# Heavy- and light-chain edits against an arginine-centered site on an Asp23/Gls24 family protein

An arginine on a surface helix stands at the middle of this site. It is long and positively charged, with greasy neighbors on one side and polar ones on the other, so a binder can meet it with acids, with flat side chains, or with both. It belongs to an Asp23/Gls24 family envelope stress response protein from Rubrobacteraceae; the sequence used here may be a single domain of it.

Target sequence: MAGELLQLARAASRAALAVEGVAALGTGRFAEAATYEGGEKVTGVVVKDGEVEVHVILSYPLPKPVPQIAGEVAERVSSDTGGRRATVVVEDLEVER

The binder is an antibody Fv, a heavy variable domain (H:) paired with a light one (L:).

Starting design: VH: EVQLVQSGAEVKKPGESLRISCKGSGYSTIFRFMEWVRQMPGKGLEWMGDIIPIVDDTNYSPSFQGHVTISADKSISTAYLQWSSLKASDTAMYYCARASHGAPTAMGYWGQGTLVTVSS VL: DIVMTQTPLSLPVTPGEPASISCKSSQSLSRGSGGNNYLTWYLQKPGQSPQLLIYWASKRASGVPDRFSGSGSGTDFTLKISRVEAEDVGVYYCQNSTHYQRTFGQGTKLEIK

Predicted structure:
């Protein structure tokens, strides 16, 4: 049965992708940013001991300053993951092609 | 440019199965909310549910939970809406929509609609 | 679910005159420390797919004329058209864009009288 870890990661990814200015989830510099459970994977989210780390790629042009976007991501992720502390890693900017 | 192209109109009988599709251009589509919206003849828009293809996460309106299945094929940027057993009350126009790049929960791109007619 | 209530449901307007549509939500659509209001407006012209007009309560989508403006916060939102043109006829919908259940309002049919 898909465990609580992957459901938490999916909630975090949905929350992050819902924030204005987020274009995609990032994979980390060495493709290390993911949550694994039961042979499944959610890329862009690392879930540990009451914390959630979300890696994002932001859209260009930016609708507002990066710190404001990251703050909103952290708030939405925390809210949707039971109040867990959220850390946001901004990896890159991307234009819509 | 982002475009959503839906499969063609369907005429079906009650009890038949059906899957309709919505193909999005560009790989950025799989990172966005895609949603399905029903519009019964002469009625307003009804949100049916959504999917984020890259994480394979779906969310349904309580009114449609268990009545339809939303899915996607990431490799071809296509979302699906399917019924295992159609009813006459499923007669409607069905739209797919994708979130805007800069407004991720606002649907900036809409398919042309798929008319589904279910009658004996 | 968050219930979205639009008024009026029918809005006959003389060309060149202003129009105003109200949308009320059963729960606040304000989120985050920035206080962003996650309310979206769409127009469905006769025979067409819906099109995005306004997002985050007040931001115009690309290509939307500046005679359209959105305002409001929390639970009360308004779409205004400063001078209605013939091409503005259709049904206007608000949508909750903060909840996983992104419900629509009933629609407001704008017609030229």
């Amino acid at each position: 049965m898909a465990g609580e870890l992957l459901q938490l990661a999916r909630a975090a990814s949905r929350a992050a992708l819902a924030v204005e200015g987020v274009a995609a989830l990032g994979t980390g510099r060495f493709a290390e940013a993911a949550t694994y459970e039961g042979g499944e994977k959610v890329t862009g989210v690392v879930v540990k001991d009451g914390e959630v780390e979300v890696h994002v790629i932001l859209s260009y042009p930016l609708p507002k300053p990066v710190p404001q976007i990251a703050g909103e991501v952290a708030e939405r992720v925390s809210s949707d993951t039971g109040g867990r502390r959220a850390t946001v890693v901004v990896e890159d900017l991307e234009v819509e092609r | 440019e982002v475009q959503l192209v839906q499969s063609g109109a369907e005429v079906k009988k009650p009890g038949e199965s059906l899957r309709i599709s919505c193909k999005g251009s560009g790989y950025s589509t799989i990172f966005r909310f895609m949603e399905w919206v029903r519009q019964m003849p002469g009625k307003g828009l009804e949100w049916m549910g959504d999917i984020i293809p890259i994480v394979d996460d779906t969310n349904y309106s309580p009114s449609f939970q268990g009545h339809v299945t939303i899915s996607a094929d990431k490799s071809i940027s296509t979302a699906y809406l399917q019924w295992s057993s159609l009813k006459a009350s499923d007669t409607a126009m069905y739209y797919c929509a994708r979130a805007s790049h800069g407004a991720p929960t606002a649907m900036g791109y809409w398919g042309q609609g798929t008319l589904v007619t279910v009658s004996s | 679910d968050i219930v979205m209530t639009q008024t009026p449901l029918s809005l006959p307007v003389t060309p060149g005159e202003p129009a105003s549509i109200s949308c009320k939500s059963s729960q606040s659509l304000s989120r985050g420390s920035g206080g962003n209001n996650y309310l979206t407006w769409y127009l469905q012209k006769p025979g067409q797919s819906p099109q995005l007009l306004i997002y985050w309560a007040s931001k115009r989508a690309s290509g939307v004329p500046d005679r359209f403006s959105g305002s409001g916060s929390g639970t009360d939102f308004t779409l205004k058209i400063s001078r209605v043109e013939a091409e503005d006829v259709g049904v206007y919908y608000c949508q909750n864009s903060t909840h996983y259940q992104r419900t629509f309002g009933q629609g407001t049919k704008l017609e030229i009288k």

Every structure and every ranking below is computed; none is a laboratory measurement. Residues are numbered sequentially along each chain, not by an antibody scheme.

The central arginine is target Arg14. In the starting model, H:Asp50 and H:Asp57 form salt bridges with it, while H:Phe33, H:Ile52 and L:Tyr100 lie against it. Around it, H:Pro104 covers target Leu17, Ala18 and Val19, H:Arg32 hydrogen-bonds to the backbone of target Ala23, and L:Ser33 hydrogen-bonds to target Glu75. Each candidate below is built on the running best and compared with it.

## Arginine in place of H:Gly102

The edit is in CDR-H3, near target Glu20 and Gly21. It is predicted to be beneficial, and this candidate becomes the running best. Glycine has no side chain to offer; the arginine makes only a slight contact with target Glu20. Elsewhere, H:His101 gains a hydrogen bond to target Glu96, but L:Lys59 loses its salt bridge with Glu20. Positive charge near an acidic residue may help, though the contacts do not really account for the gain.

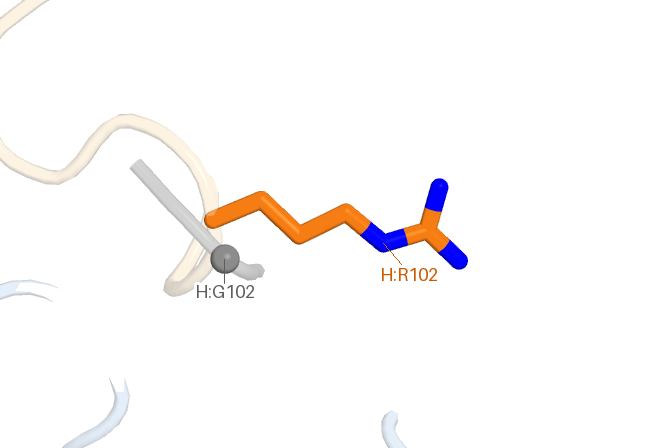
Close-up of arginine in place of H:Gly102, with the old side chain gray, the new one orange and the target blue; no target residue is close enough to be drawn. The close-ups each come from a single predicted structure, whose polar contacts are dashed; a bond that most other predictions lack is treated as absent in the text.

## Methionine in place of H:Phe33, leucine in place of H:Asp50, tyrosine in place of H:Ile52

With all three edits together, the candidate ranks far lower, so the running best stays. Before the change, H:Phe33 lies against target Arg14 and Ala18, H:Asp50 forms a salt bridge with Arg14, and H:Ile52 covers Arg14 and Leu17. Afterward the model cannot settle on a trustworthy pose. Leucine has no charge to pair with Arg14, which probably contributes, but the three effects cannot be separated.

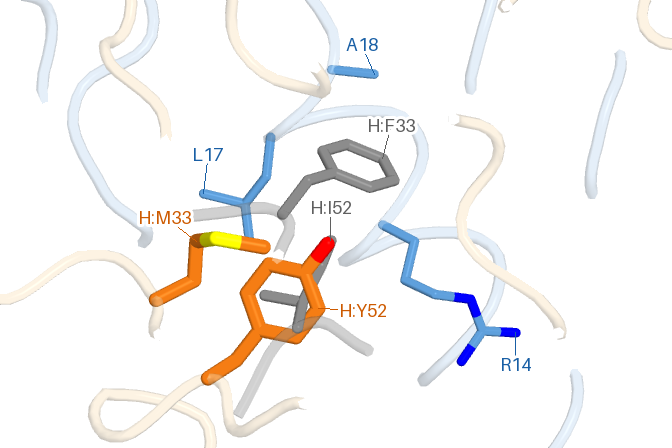
Close-up of methionine in place of H:Phe33 and tyrosine in place of H:Ile52, with target Arg14, Leu17 and Ala18.

## Aspartate in place of H:Val55

This single edit in CDR-H2 is predicted to be strongly beneficial, and the running best now carries it. H:Val55 rests against target Arg10 and Ser13. The aspartate instead reaches target Lys41, Val42 and Thr43, hydrogen-bonding to both the side chain and the backbone of Thr43. The likely reason is polarity: a small acid suits a strand edge that offers a lysine and a threonine, where valine's side chain can form no hydrogen bond. H:Asp57 also gains a salt bridge with target Arg10.

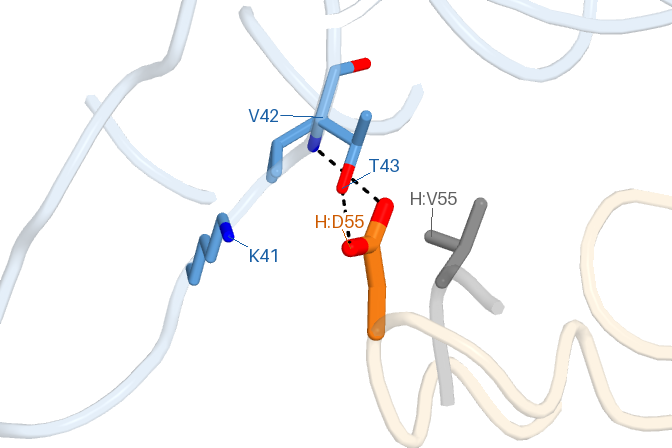
Close-up of aspartate in place of H:Val55, the old binder laid onto the new pose, with target Lys41, Val42 and Thr43.

## Leucine in place of L:Gln101

The edit is predicted to be neutral, and the running best is unchanged. Position 101, in CDR-L3, has no lasting contact with the target as either glutamine or leucine, which fits the flat result. Other contacts shift: L:Arg31 gains a salt bridge with target Asp80, while H:His101 loses its backbone hydrogen bond to target Glu96.

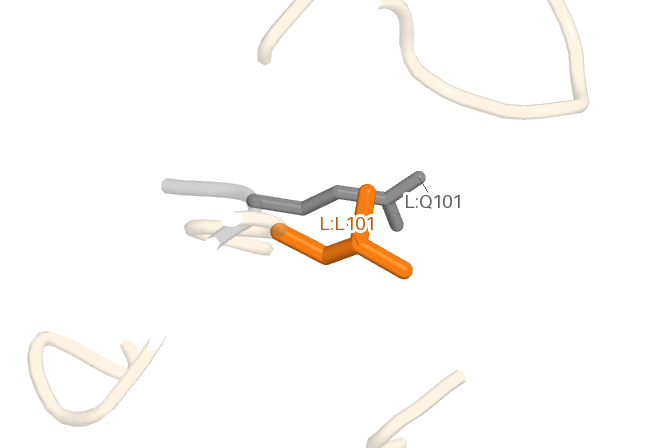
Close-up of leucine in place of L:Gln101; no target residue is close enough to be drawn.

## Valine in place of H:Phe33, leucine in place of L:Gly32, tyrosine in place of L:Trp56

Taken together, these edits leave the ranking about level, and none is carried forward. H:Phe33 lies against target Arg14 and Leu17, and the smaller valine loses that contact. The new L:Leu32 gains one, resting against target Glu75 and Arg76. At L:56, tryptophan covers target Glu20, whereas tyrosine only grazes it and Ala18. Gains and losses may offset each other, but the group cannot show how much each edit contributes.

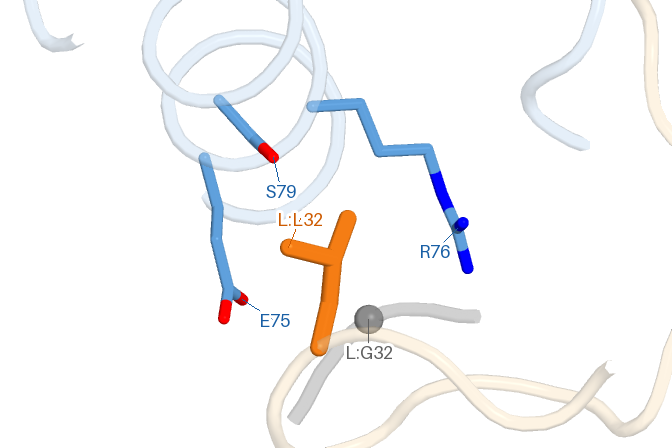
Close-up of leucine in place of L:Gly32, with target Glu75, Arg76 and Ser79.

## Proline in place of H:Arg32, valine in place of H:Ile52, glutamate in place of L:Gly32

This candidate is far inferior by the score, and the running best stays. H:Arg32 hydrogen-bonds to the backbone of target Leu17, Val22 and Ala23; proline keeps only a contact with Leu17. H:Val52 still touches Arg14 but no longer Leu17, and L:Glu32 finds no stable partner. Proline's side chain cannot replace arginine's hydrogen bonds, a plausible cause of the drop, although the other two edits may share in it.

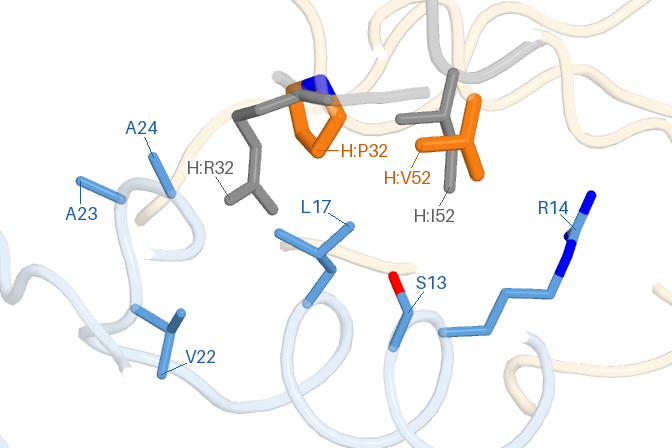
Close-up of proline in place of H:Arg32 and valine in place of H:Ile52, with target Ser13, Arg14, Leu17, Val22, Ala23 and Ala24.

## Leucine in place of H:Ile54, glutamate in place of L:Tyr38, glutamine in place of L:Tyr100

The trio is predicted to be neutral, so the running best does not change. H:Leu54 now rests against target Thr43, which isoleucine only brushes. L:Tyr38 hydrogen-bonds to target Arg76, and glutamate turns that into a salt bridge, as opposite charges would suggest. L:Gln100, however, gives up the tyrosine's hydrogen bond to target Asp80. The new salt bridge brings no visible net gain in this company.

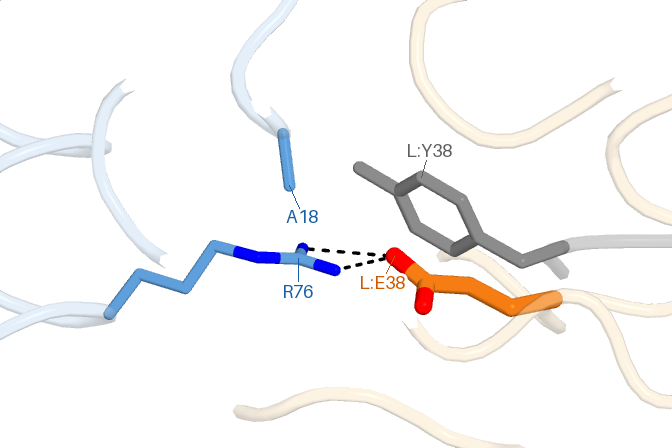
Close-up of glutamate in place of L:Tyr38, with target Ala18 and Arg76.

## Asparagine in place of L:His99

On its own, this CDR-L3 edit ranks level with the running best, which is kept. Histidine lies against target Arg14, Ala15 and Ala18 and hydrogen-bonds to Arg76 and Asp80. Asparagine preserves both of those hydrogen bonds and the contacts with Arg14 and Ala18, and its backbone adds a hydrogen bond to Arg14. Both side chains are polar, so the similar result is unsurprising.

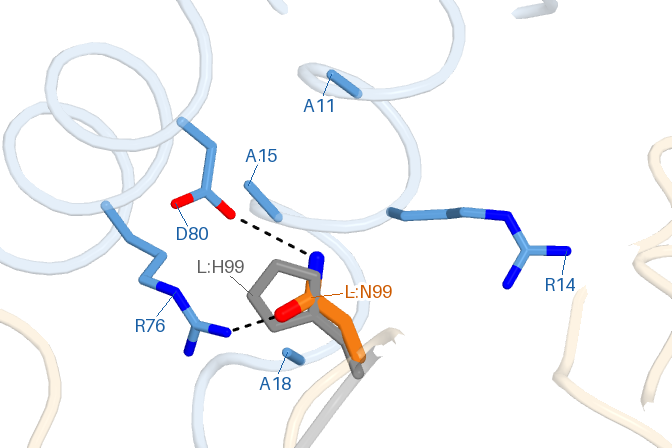
Close-up of asparagine in place of L:His99, with target Ala11, Arg14, Ala15, Ala18, Arg76 and Asp80.

## Tryptophan in place of H:Asp55, threonine in place of H:Asp57, alanine in place of L:Ser33

Here the ranking falls far below the running best, which stays. The edits remove H:Asp55 from target Lys41 and Thr43, H:Asp57 from its salt bridges with Arg10 and Arg14, and the serine side chain that hydrogen-bonds to Glu75. No reliable pose remains. Losing two acids beside a basic surface probably matters, but the group does not reveal which edit costs most.

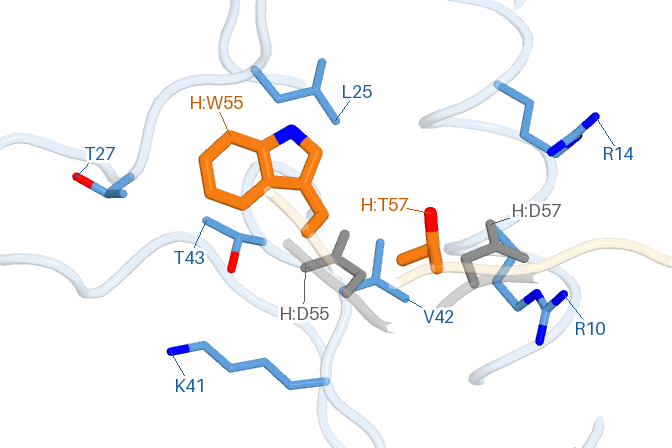
Close-up of tryptophan in place of H:Asp55 and threonine in place of H:Asp57, with target Arg10, Arg14, Leu25, Thr27, Lys41, Val42 and Thr43.

## Aspartate in place of H:Ser28, glutamine in place of H:Phe33, tryptophan in place of H:Asp55

The combination is predicted to be strongly deleterious, and nothing is carried forward. This time the model does place the tryptophan: it rests against target Ser13, Leu25 and Val42 and hydrogen-bonds to the backbone of Lys41. The aspartate's hydrogen bonds to Thr43 are gone, however. H:Gln33 loses the contact with Arg14 and Leu17, and H:Asp28 finds no stable partner. Losing the acid near Lys41 is one likely factor among three.

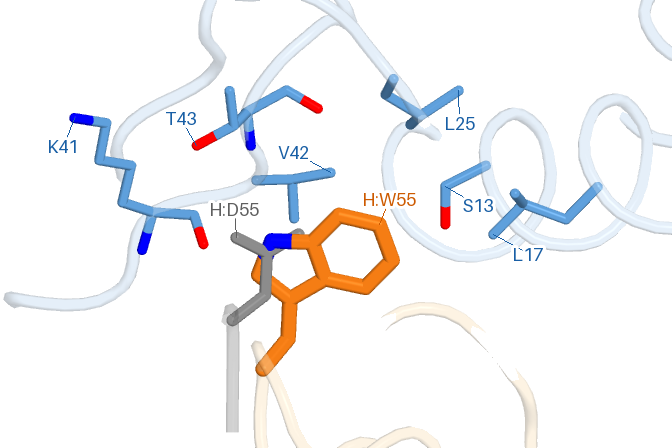
Close-up of tryptophan in place of H:Asp55, with target Ser13, Leu17, Leu25, Lys41, Val42 and Thr43.

## Serine in place of H:Asp57, asparagine in place of L:Gly32, leucine in place of L:Tyr100

This candidate ranks lower, and the running best holds. H:Ser57 still hydrogen-bonds to target Arg14, but being uncharged it cannot keep the aspartate's salt bridges with Arg10 and Arg14. L:Leu100 loses the hydrogen bond to Asp80, while L:Asn32 gains a contact with Glu75. The missing charge at H:57 may explain part of the decline; the light-chain edits could also contribute.

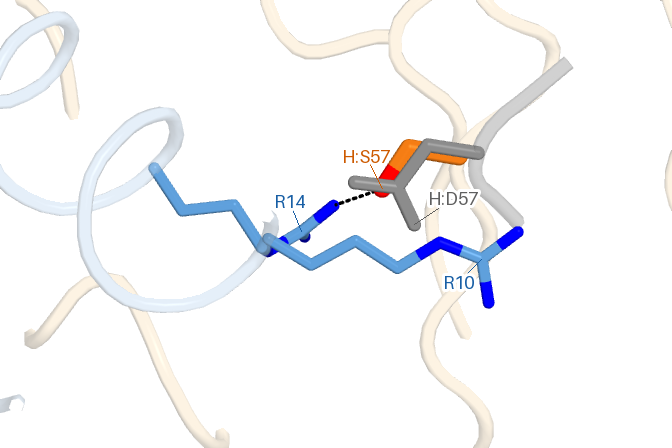
Close-up of serine in place of H:Asp57, with target Arg10 and Arg14.

## Glutamine in place of L:Tyr38

Alone in CDR-L1, this edit is predicted to be neutral, and the running best remains. Tyrosine's hydrogen bond to target Arg76 is reduced to a light touch by glutamine. Since the ranking hardly moves, that hydrogen bond seems to carry little weight in the prediction.

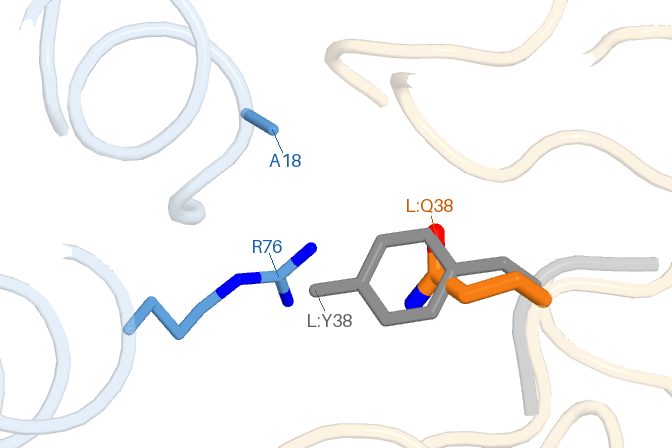
Close-up of glutamine in place of L:Tyr38, with target Ala18 and Arg76.

## Phenylalanine in place of L:Tyr100

This edit also ranks about level, and the running best is retained. Tyrosine hydrogen-bonds to target Asp80; phenylalanine, lacking the hydroxyl, simply rests against it. The aromatic ring is common to both, and keeping it may be enough here.

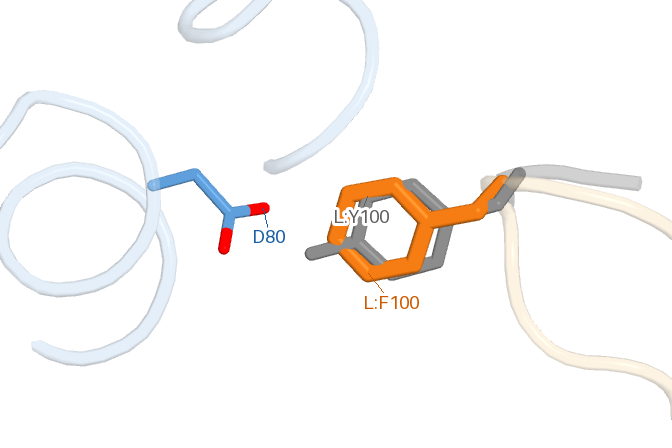
Close-up of phenylalanine in place of L:Tyr100, with target Asp80.

## Leucine in place of H:Thr58

A single edit in CDR-H2, this one is predicted to be deleterious, and the running best is kept. Threonine and leucine both make only a slight contact with target Arg14, so the contacts do not explain the lower ranking. Swapping a polar side chain for a greasy one near a charged residue may be unfavorable.

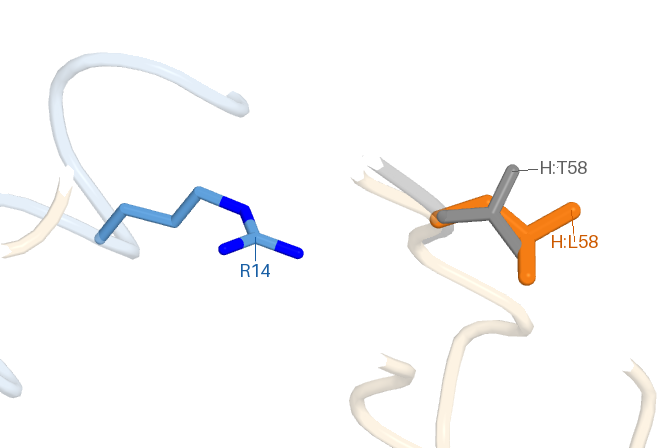
Close-up of leucine in place of H:Thr58, with target Arg14.

## Leucine in place of H:Ile52, proline in place of H:His101, lysine in place of L:Asn36

As a group, these edits rank higher, and all three enter the running best. H:Leu52 keeps the contact with target Leu17 but not the one with Arg14. H:Pro101 rests against Val22, Ala23 and Ser59 and forms a backbone-to-backbone hydrogen bond with Gly21, replacing the histidine's contacts with Glu96. H:Arg102 now forms a salt bridge with Glu96. L:Lys36 sits near target Lys64, a pairing of like charges that offers no obvious benefit. H:Asp57 loses its salt bridge with Arg14. The new charge pairing at Glu96 may help, but no single edit can be credited.

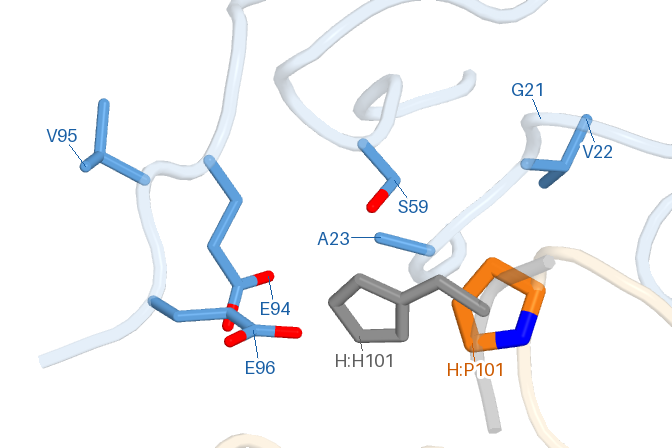
Close-up of proline in place of H:His101, with target Gly21, Val22, Ala23, Ser59, Glu94, Val95 and Glu96.

## Serine in place of H:Arg32, isoleucine in place of H:Pro104, valine in place of L:Thr98

The result is far inferior by the score, and the running best stays. H:Arg32 holds the backbone of target Leu17, Val22 and Ala23, H:Pro104 covers Ala18, Val19 and Glu20, and the backbone of L:Thr98 hydrogen-bonds to Arg76. With all three edited, the pose is no longer dependable. Serine is much shorter than arginine and probably cannot span the same contacts, but the other edits remain possible causes.

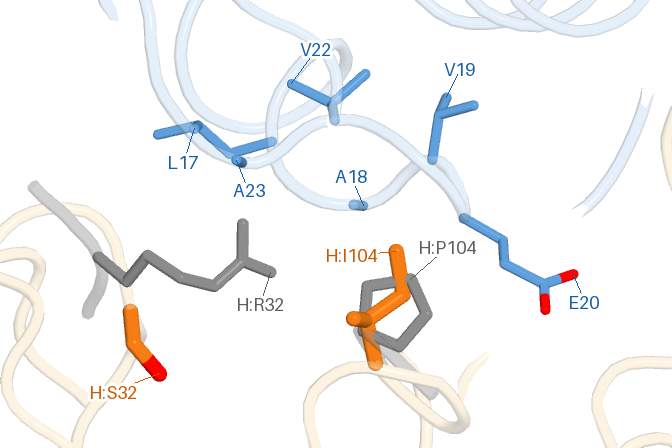
Close-up of serine in place of H:Arg32 and isoleucine in place of H:Pro104, with target Leu17, Ala18, Val19, Glu20, Val22 and Ala23.

## Aspartate in place of H:Ser28, lysine in place of H:Asp55, arginine in place of L:Tyr100

Together these edits are predicted to be strongly deleterious, and the running best does not change. H:Asp55 holds target Thr43 beside Lys41, and L:Tyr100 lies against Arg14. The replacements at both places are positively charged, facing a lysine and an arginine, so repulsion is a reasonable inference. The model gives no trustworthy pose from which to apportion the loss.

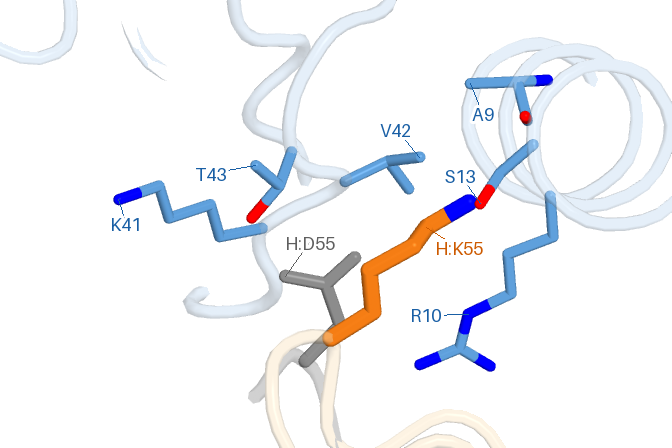
Close-up of lysine in place of H:Asp55, the variant laid onto the earlier design's pose, with target Ala9, Arg10, Ser13, Lys41, Val42 and Thr43.

## Arginine in place of H:Ser28, histidine in place of H:Pro101, arginine in place of L:Gln101

This set is predicted to be neutral, and the running best stands. H:Arg28 gains a salt bridge with target Glu94, as opposite charges allow. H:His101 keeps the backbone hydrogen bond with Gly21 and adds hydrogen bonds to Ser59 and Glu96, while losing the proline's contact with Val22 and Ala23. L:Arg101 still finds no lasting partner. The extra polar contacts bring no overall gain in the ranking.

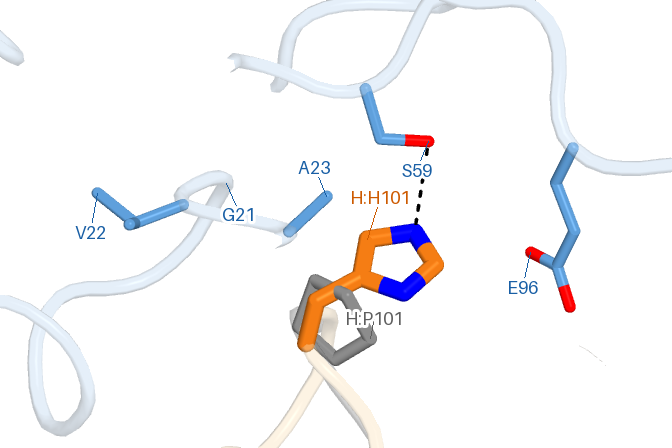
Close-up of histidine in place of H:Pro101, with target Gly21, Val22, Ala23, Ser59 and Glu96.

## The overall best design

The best design is the starting antibody with five edits: leucine at H:52, aspartate at H:55, proline at H:101, arginine at H:102 and lysine at L:36. It ranks far higher than the start, and its modelled interface is confident.

Final design: VH: EVQLVQSGAEVKKPGESLRISCKGSGYSTIFRFMEWVRQMPGKGLEWMGDILPIDDDTNYSPSFQGHVTISADKSISTAYLQWSSLKASDTAMYYCARASPRAPTAMGYWGQGTLVTVSS VL: DIVMTQTPLSLPVTPGEPASISCKSSQSLSRGSGGKNYLTWYLQKPGQSPQLLIYWASKRASGVPDRFSGSGSGTDFTLKISRVEAEDVGVYYCQNSTHYQRTFGQGTKLEIK

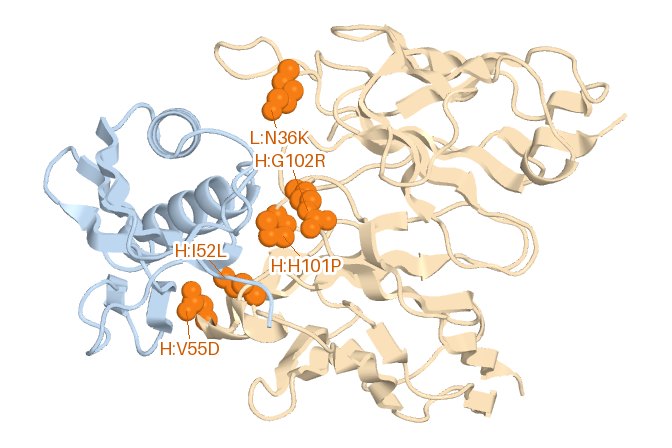
The whole final complex, with the target pale blue, the binder pale orange and the side chains that differ from the start shown as orange spheres.

## What this target wants from a binder

The predictions favor acids in CDR-H2 facing the target's basic patch. H:55 is the clearest case: aspartate alone gives a large gain over valine, and every candidate that replaces it with tryptophan or lysine falls far behind, though always alongside other edits. Aspartate at H:57 also looks worth keeping for target Arg10, since threonine and serine appear only in groups that rank lower. H:Asp50 pairs with Arg14, but its one replacement comes in a group.

At H:32, a long side chain able to hydrogen-bond to the backbone around Leu17, Val22 and Ala23 is favored; proline and serine both appear in far weaker candidates. H:52 seems to suit a mid-sized greasy residue, isoleucine or leucine, against Leu17. H:33 is less clear: phenylalanine makes good contact, yet valine is tolerated in one group. Threonine is preferred to leucine at H:58.

Arginine at H:102 is favored on its own, near Glu20 and Glu96. H:101 appears to accept either proline or histidine. At H:28, near Glu94, arginine is tolerated in a group, while aspartate occurs only in groups that drop sharply.

The light chain is more forgiving. L:38, L:99 and L:101 each accept a single replacement with little change, and L:100 accepts phenylalanine for tyrosine. Arginine at L:100, next to Arg14, is best avoided as a precaution, as its only test is in a group that fails badly.

Above all, the predictions advise against removing acids that face Arg10, Arg14 and Lys41, or placing positive charge there.